Editing an antibody against a PC4 domain protein

The surface this antibody covers is made of a pair of strands and the turn between them, one face of a helix, and both ends of the target chain. The target is a transcriptional coactivator p15 (PC4) C-terminal domain-containing protein from Rhodobacterales, and the binder is an Fv, the paired variable domains of a heavy and a light chain. All structures and binding outcomes here are computed, and none is measured.

Target sequence: MTHQPIHKIRLGLITATIWDNDGFYSVDLSRSYRDKDGNWQNTATFSQADLLNIAKCAERAEIWISRKTHAAQ

Starting design: VH: QVQLVQSGAEVKKPGSSVKVSCKASGGSFSNIGFSWVRQAPGQGLEWMGRIIPLYGDTNYAQKFQGRVTITADKSTSTAYMELSSLRSEDTAVYYCARIALVDLGPPKIVIMDVWGQGTAVTVSS VL: DIQMTQSPSSLSASVGDRVTITCRASQSIDNRLSWYQQKPGKAPKLLIYAASNLQSGVPSRFSGSGSGTDFTLTITSLQPEDFATYYCQQTYDHTRTFGQGTKVEIK

Structure prediction before any mutation:
Amino acid sequence: MTHQPIHKIRLGLITATIWDNDGFYSVDLSRSYRDKDGNWQNTATFSQADLLNIAKCAERAEIWISRKTHAAQ
Amino acid sequence: QVQLVQSGAEVKKPGSSVKVSCKASGGSFSNIGFSWVRQAPGQGLEWMGRIIPLYGDTNYAQKFQGRVTITADKSTSTAYMELSSLRSEDTAVYYCARIALVDLGPPKIVIMDVWGQGTAVTVSS
Amino acid sequence: DIQMTQSPSSLSASVGDRVTITCRASQSIDNRLSWYQQKPGKAPKLLIYAASNLQSGVPSRFSGSGSGTDFTLTITSLQPEDFATYYCQQTYDHTRTFGQGTKVEIK
Repeated sequence: MTHQPIHKIRLGLITATIWDNDGFYSVDLSRSYRDKDGNWQNTATFSQADLLNIAKCAERAEIWISRKTHAAQ
Repeated sequence: QVQLVQSGAEVKKPGSSVKVSCKASGGSFSNIGFSWVRQAPGQGLEWMGRIIPLYGDTNYAQKFQGRVTITADKSTSTAYMELSSLRSEDTAVYYCARIALVDLGPPKIVIMDVWGQGTAVTVSS
Repeated sequence: DIQMTQSPSSLSASVGDRVTITCRASQSIDNRLSWYQQKPGKAPKLLIYAASNLQSGVPSRFSGSGSGTDFTLTITSLQPEDFATYYCQQTYDHTRTFGQGTKVEIK
């Protein structure tokens, strides 16, 4: 397989995608929505209604990375 | 701006160990890792392993697994490479190189963009 | 480990020539390939990363191309200071394997 995310966290339409960059971790936060044609798309623009789910996804992502890197020590 | 300064040349006997240091200065230390690469006389570059000091995470090339130990001291921005059970074929220049990230989309690109001056290690009886 | 095979092992060329060096991976590495220049007695210098991206401060006569298993480094007007050995390196997995090197001599 080519490079793939090491983990994903989803709350409703919010996804935190965790990448392993040779041991350096990065996180993409996105919101899924339907466009005018009915196709699913992703955006990094969030409404007020999304903010609590964004915060929770970010918290869970941080915990996941911390556990991963703590175990490696 | 970032510079890597390595410890000086060493002469070692077979069966002993060598520990080479690599101090980073001049720049941000966040998201910095250290790779170790050696080069025997007249030969090519050989990747040995790396550490990510923030996490203490290491990976070693299979050839060196069991003989190499890479460590770091985050407070001094210094990485160390120790090679044990030395043989004459371990005679080489040992380089450290900084590991950095470039964002070209996920996953990010890992590069080795800054290199130390090299440490000559000679193993002879 | 992913094997990296460079060719040729050495070449001689004149100032102003176009020089091409190839690198083949034993499996697909996408674009995860770096090129280095090393002059005698000096540490290697990063030239190109992600197959085709020129590192800051590297002259534009250097370029890289390829993806998957086959990669090339091109110098489009060889200069006297380009006398060096060139290495490819896969940056796809943790083993970070180097090619054997290509020595370029200027005549």

Numbering is sequential along each chain and follows no antibody scheme. Binder residues are marked heavy-chain or light-chain. Each mutant is built on and compared with the template, meaning the best design so far.

How does heavy-chain L101->K change binding to the target? Result: It is predicted to erode binding, so the template stays. This CDR-H3 leucine rests against target F24, as do heavy-chain I52 and I99. With lysine there, the antibody cannot be placed reliably on the target. A likely reason is that a charged side chain is costly to bury in the hydrophobic cluster around that ring.

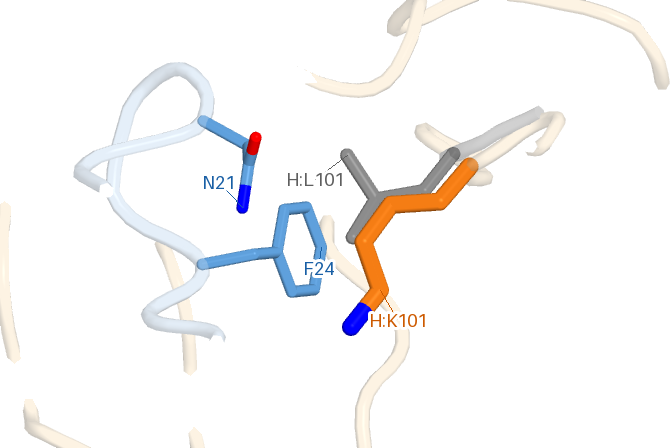
Heavy-chain L101->K is shown near target N21 and F24, with the old side chain gray, the new one orange and target residues blue. Dashes in these pictures mark polar contacts in a single prediction; some don't hold up in repeat predictions, and the text doesn't count them.

True or false: light-chain Y92->R makes the antibody a weaker binder. Result: False; predicted binding barely shifts, and the edit is not kept. The CDR-L3 tyrosine lies against target H3, whereas the arginine lies against target M1, and light-chain D30 gains a hydrogen bond to target H3. This looks like an even trade along the target's N-terminal tail.

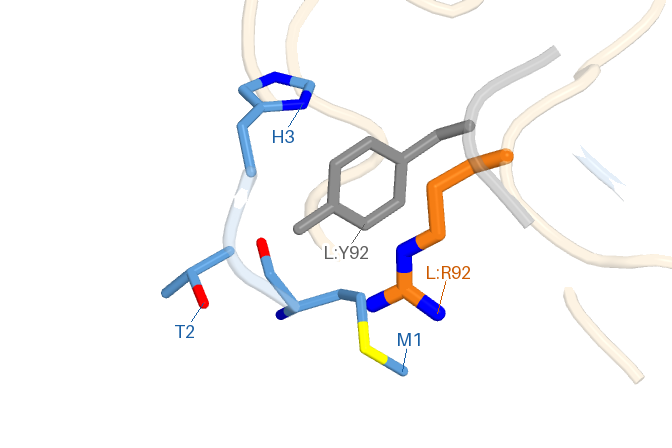
Light-chain Y92->R is shown with target M1, T2 and H3.

Is heavy-chain K108->H/light-chain H94->R favourable or unfavourable for binding? Result: Unfavourable, by prediction, and neither edit is carried forward. In the template, heavy-chain K108 touches target N21 and hydrogen-bonds to it through its own backbone, while light-chain H94 hydrogen-bonds to target D22. The mutant has no trustworthy bound arrangement to inspect, and the loss cannot be assigned to either edit alone.

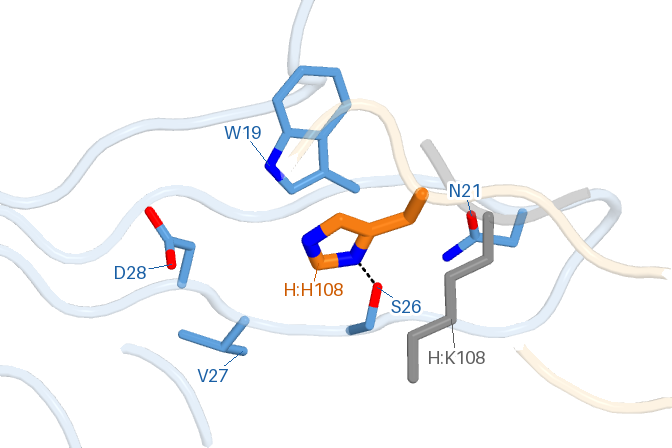
Heavy-chain K108->H is shown with target W19, N21, S26, V27 and D28.

In what direction, if any, would light-chain Y92->F move binding? Result: Modelled binding stays put, as does the template. Without its hydroxyl, the ring shifts from target H3 to M1, and light-chain D30 now touches and hydrogen-bonds to target H3. Since arginine and phenylalanine both serve about as well as tyrosine, this position appears permissive.

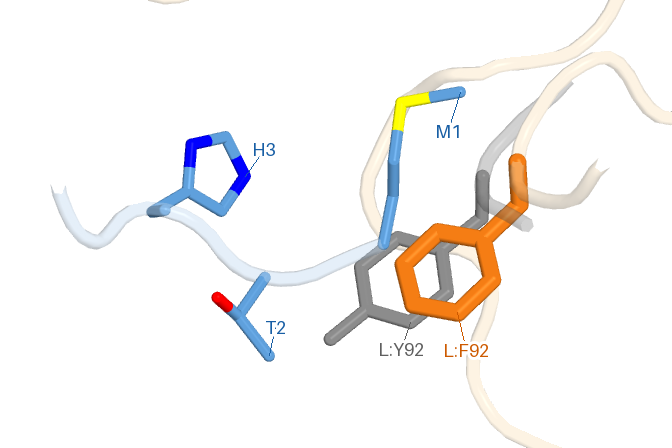
Light-chain Y92->F is shown with target M1, T2 and H3.

Would heavy-chain Y55->M hurt how the antibody sticks to the target? Result: Yes, it is predicted to hurt, and the tyrosine stays. This CDR-H2 residue sits against target Y25 on a strand and T69 on the helix, and its backbone hydrogen-bonds to target Q73. The mutant yields no dependable complex. A slim, flexible methionine probably bridges strand and helix less well than a broad, rigid ring.

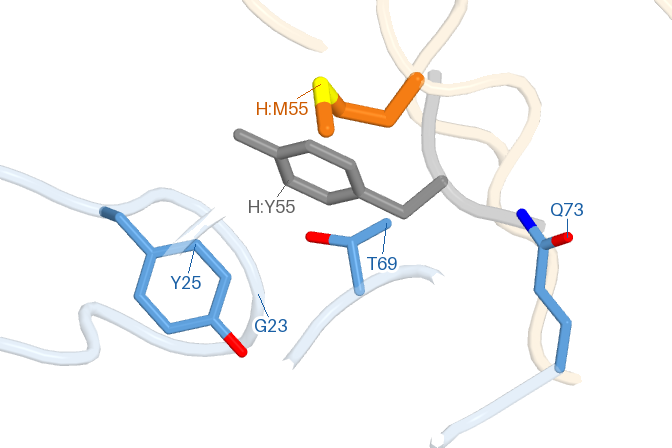
Heavy-chain Y55->M is shown with target G23, Y25, T69 and Q73.

What does light-chain R96->L do to binding? Result: It erodes computed binding and is dropped. The CDR-L3 arginine forms a salt bridge with target D22, an aspartate in the turn that also pairs with heavy-chain R50. How the mutant would sit is uncertain, but leucine cannot offer a charge or a side-chain hydrogen bond, which plausibly leaves the carboxylate short of partners.

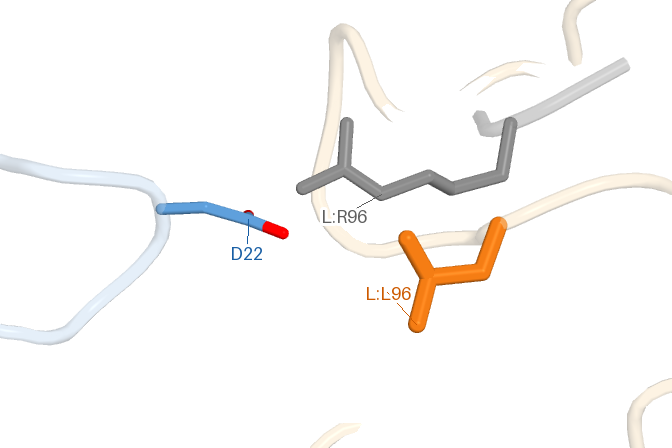
Light-chain R96->L is shown with target D22.

Is heavy-chain A100->Q/K108->H favourable or unfavourable? Result: It is predicted to be unfavourable, and the template is unchanged. Heavy-chain A100 has no lasting contact with the target, heavy-chain K108 engages target N21, and the mutant cannot be positioned with confidence. Both mutants carrying heavy-chain H108 fare worse, which casts suspicion on it. It is never tested alone, however, and the larger glutamine could also disturb CDR-H3.

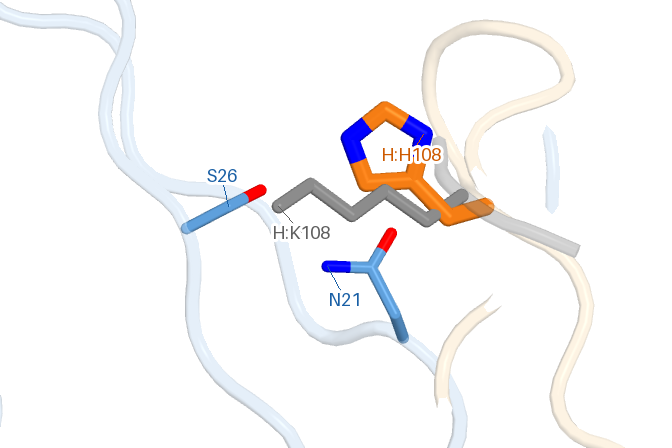
Heavy-chain K108->H is shown with target N21 and S26.

Which way, if any, would heavy-chain D57->T move binding? Result: Upward in the prediction, and this mutant becomes the template. The CDR-H2 aspartate only grazes target G23 and A72, whereas threonine settles against T69 and A72 on the target helix. Heavy-chain P107 also gains contact with target T2. A small, neutral side chain with a methyl group likely suits this uncharged patch better than a carboxylate that prefers water.

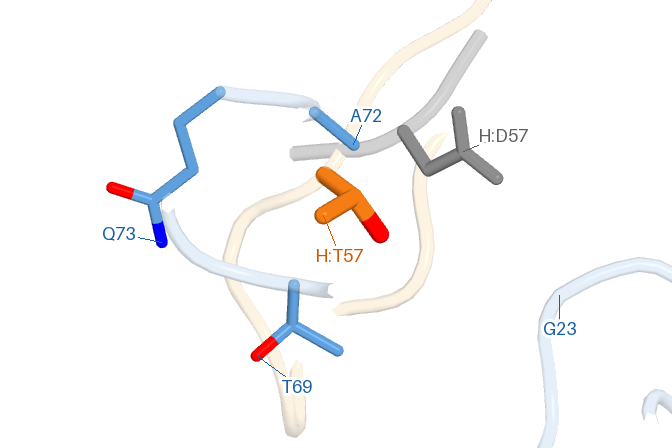
Heavy-chain D57->T is shown with target G23, T69, A72 and Q73.

In what direction, if any, would heavy-chain P107->L shift binding? Result: Downward, as modelled, so the proline stays. It nestles against target T2, H3 and W19, while leucine finds no stable contact. Its neighbours suffer too: heavy-chain P106 leaves target W19, and heavy-chain K108 loses its backbone hydrogen bond to target N21. Farther off, heavy-chain T57 loses target A72, though heavy-chain V110 gains target F24. Proline's constrained backbone may hold CDR-H3 in a shape that fits the strand.

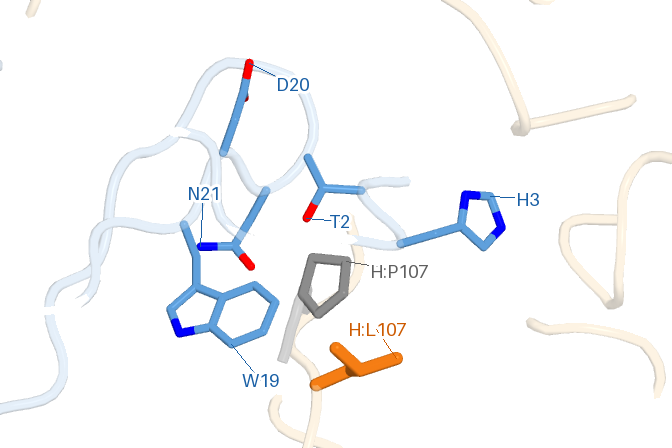
Heavy-chain P107->L is shown with target T2, H3, W19, D20 and N21.

Would heavy-chain Y55->L/L101->Y hurt the antibody's hold on the target? Result: Yes, it is expected to, and both edits are discarded. Heavy-chain L55 meets target G23 and F24, giving up the tyrosine's contacts with target Y25, T69 and Q73. Heavy-chain Y101 keeps target F24 and adds a hydrogen bond to target D22, but heavy-chain R50 loses its hydrogen bond to that residue's backbone. Heavy-chain I52 and T57 also lose contacts, while new ones form at target F24 and H3. The interface seems to slide away from the helix, which fits the earlier methionine result, although either edit could contribute.

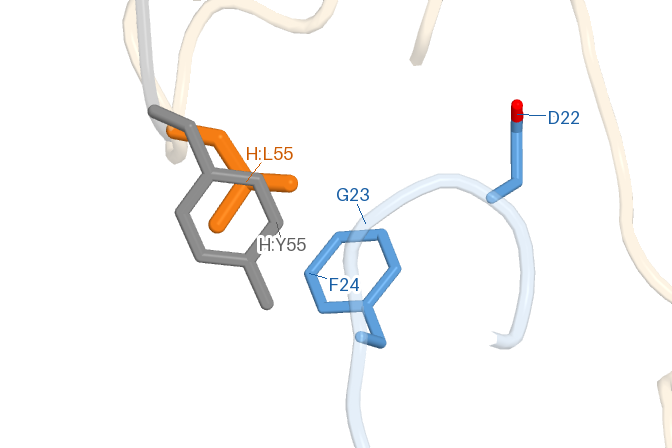
Heavy-chain Y55->L is shown with target D22, G23 and F24, with the old binder superimposed on the new pose.

How does light-chain H94->F change binding? Result: It leaves predicted binding as is, and it is not adopted. In the current template the histidine only brushes target D22, and phenylalanine does the same. Heavy-chain T57 loses its contact with target A72 at no evident cost. Neither ring appears to contribute much here.

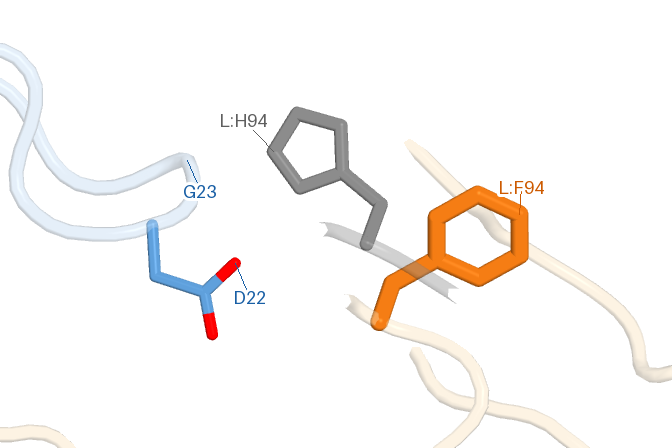
Light-chain H94->F is shown with target D22 and G23.

True or false: light-chain Y92->R/H94->R weakens binding. Result: False, the antibody is predicted to bind more strongly, and both edits enter the template. Light-chain R94 forms a salt bridge with target D20, which the histidine does not reach. Light-chain R92 gives up the tyrosine's contacts in this template, with target M1 and T2, and makes no firm ones of its own. Heavy-chain P107 trades target T2 for N21, and heavy-chain V110 gains target F24.

The salt bridge is the likeliest explanation, since light-chain Y92->R alone is neutral in the starting design, but the edits are not separated on this template. Light-chain H94->R also appears in a poorer mutant alongside heavy-chain K108->H, so a pair's outcome need not hold for each member.

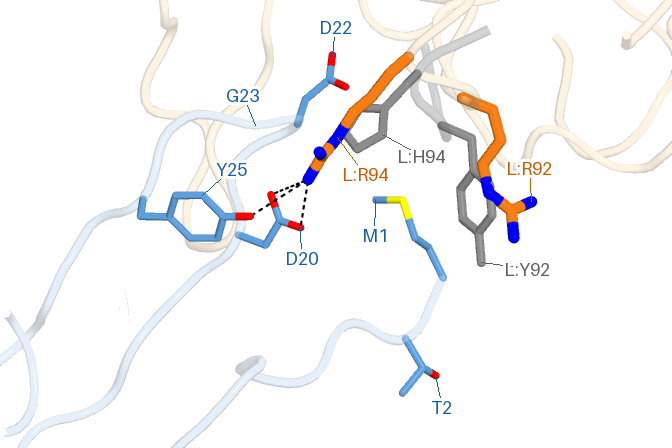
Light-chain Y92->R/H94->R is shown with target M1, T2, D20, D22, G23 and Y25.

Is heavy-chain I99->F favourable or unfavourable for binding? Result: Neither; it looks neutral in the model, and isoleucine is retained. Both side chains lean on target F24. Nearby, heavy-chain L101 takes over a contact with target N21 from heavy-chain P107, and heavy-chain V110 loses target F24. The cluster apparently accommodates a larger hydrophobic residue without profiting from it.

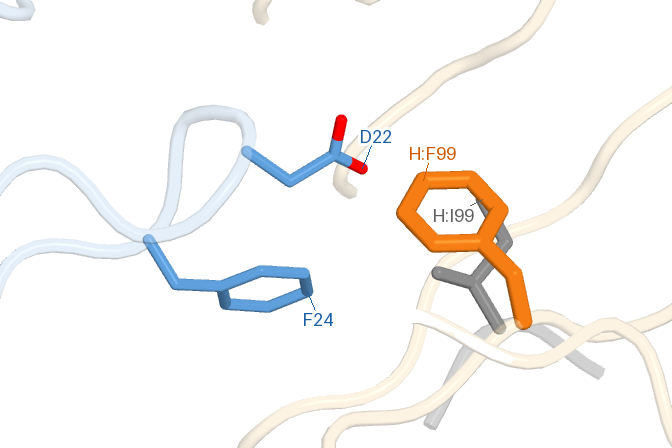
Heavy-chain I99->F is shown with target D22 and F24.

Which way, if at all, would heavy-chain P106->R move binding? Result: Computed binding moves upward, and the mutant becomes the template. Arginine preserves the proline's contact with target W19 and adds a salt bridge to target D28. Light-chain R94 also gains a salt bridge to target D22. Arginine seems well matched to this spot, because its long side chain can lie along the tryptophan while its charged tip reaches the aspartate.

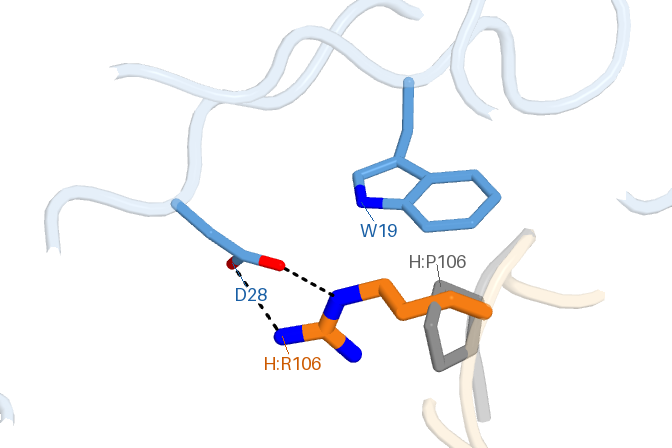
Heavy-chain P106->R is shown with target W19 and D28.

Would heavy-chain R106->M hurt how the antibody sticks? Result: Yes, it is predicted to hurt, so arginine remains. Methionine still lies against target W19 but cannot form the salt bridge to target D28. The bridge from light-chain R94 to target D22 also disappears, and heavy-chain T57 shifts from target A72 to T69. Proline and methionine both touch the tryptophan and both trail arginine, which suggests that the charge provides the advantage.

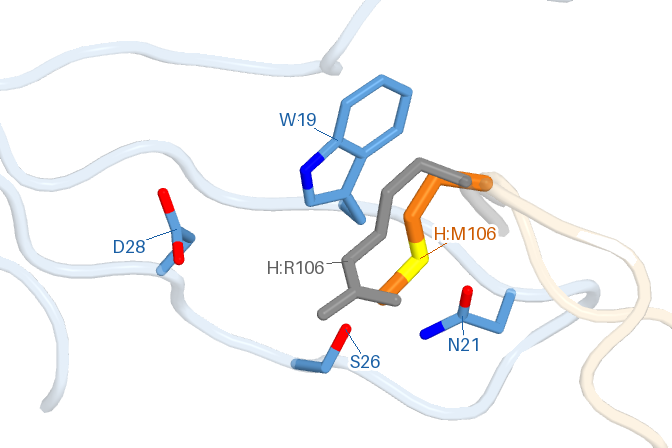
Heavy-chain R106->M is shown with target W19, N21, S26 and D28.

What does heavy-chain R106->F/P107->R do to binding? Result: It erodes predicted binding severely and is rejected. Heavy-chain F106 loses target W19 and D28 and merely skims target H3. Heavy-chain R107 leaves target W19 and N21 for target H3, and heavy-chain K108 loses its backbone hydrogen bond to target N21. An arginine one position along does not rescue the salt bridge. Each position also suffers when these residues are replaced singly, so the large drop may combine a lost charge pair with a changed loop shape.

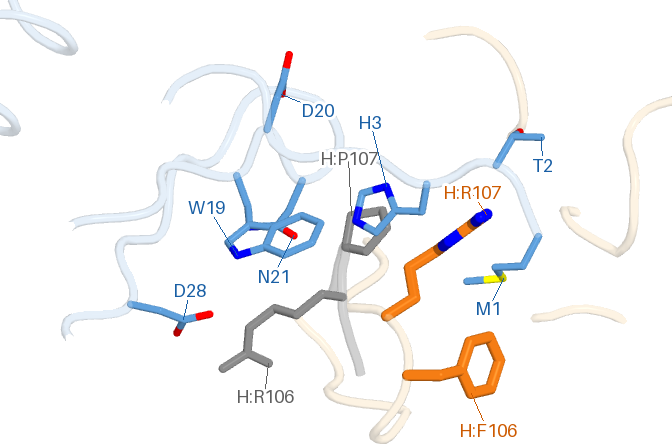
Heavy-chain R106->F/P107->R is shown with target residues including H3, W19, N21 and D28.

True or false: heavy-chain N31->Y/I32->V makes the antibody a weaker binder. Result: False; modelled binding hardly changes, and the template stands. Both CDR-H1 positions make only glancing contact with target F24, before and after. They probably lie too near the rim of the interface for these edits to matter.

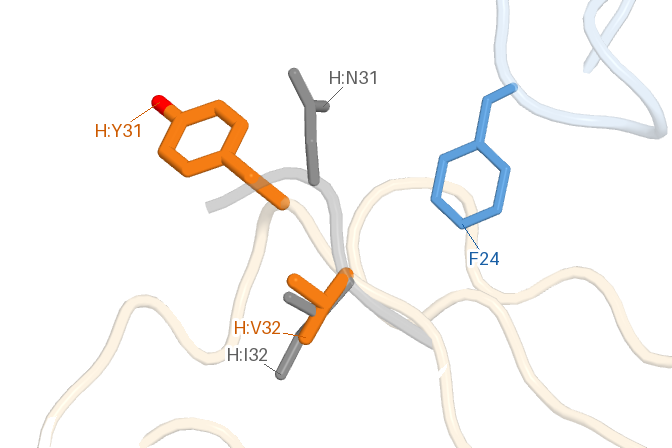
Heavy-chain N31->Y/I32->V is shown with target F24.

The best design overall carries heavy-chain D57->T/P106->R and light-chain Y92->R/H94->R. It is predicted to bind far better than the starting design, with moderate confidence in the modelled interface.

Final design: VH: QVQLVQSGAEVKKPGSSVKVSCKASGGSFSNIGFSWVRQAPGQGLEWMGRIIPLYGTTNYAQKFQGRVTITADKSTSTAYMELSSLRSEDTAVYYCARIALVDLGRPKIVIMDVWGQGTAVTVSS VL: DIQMTQSPSSLSASVGDRVTITCRASQSIDNRLSWYQQKPGKAPKLLIYAASNLQSGVPSRFSGSGSGTDFTLTITSLQPEDFATYYCQQTRDRTRTFGQGTKVEIK

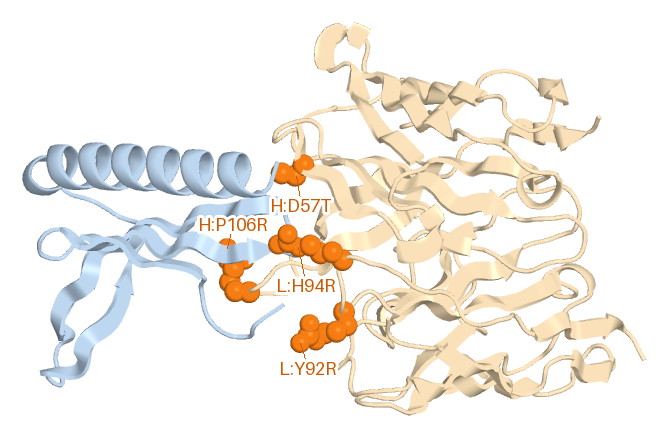
The whole final complex is shown with the target pale blue, the binder pale orange and the side chains that differ from the start as orange spheres.

For this target, the predictions favour arginines that reach its aspartates: heavy-chain R50 and light-chain R96 at target D22, light-chain R94 at target D20 and D22, and heavy-chain R106 across target W19 to D28. They favour hydrophobic side chains around target F24, supplied by heavy-chain I52, I99, L101 and V110. Toward the helix they prefer tyrosine at heavy-chain 55 and a small, neutral threonine at heavy-chain 57. In CDR-H3 they favour keeping heavy-chain P107, along with the backbone hydrogen bond from heavy-chain K108 to target N21.

Light-chain 92 and heavy-chain 31 and 32 appear tolerant of the edits tried. The changes to avoid, by these predictions, are putting a charge into the cluster around target F24, swapping a salt-bridging arginine for a hydrophobic residue, removing the ring at heavy-chain 55, and replacing the proline at heavy-chain 107.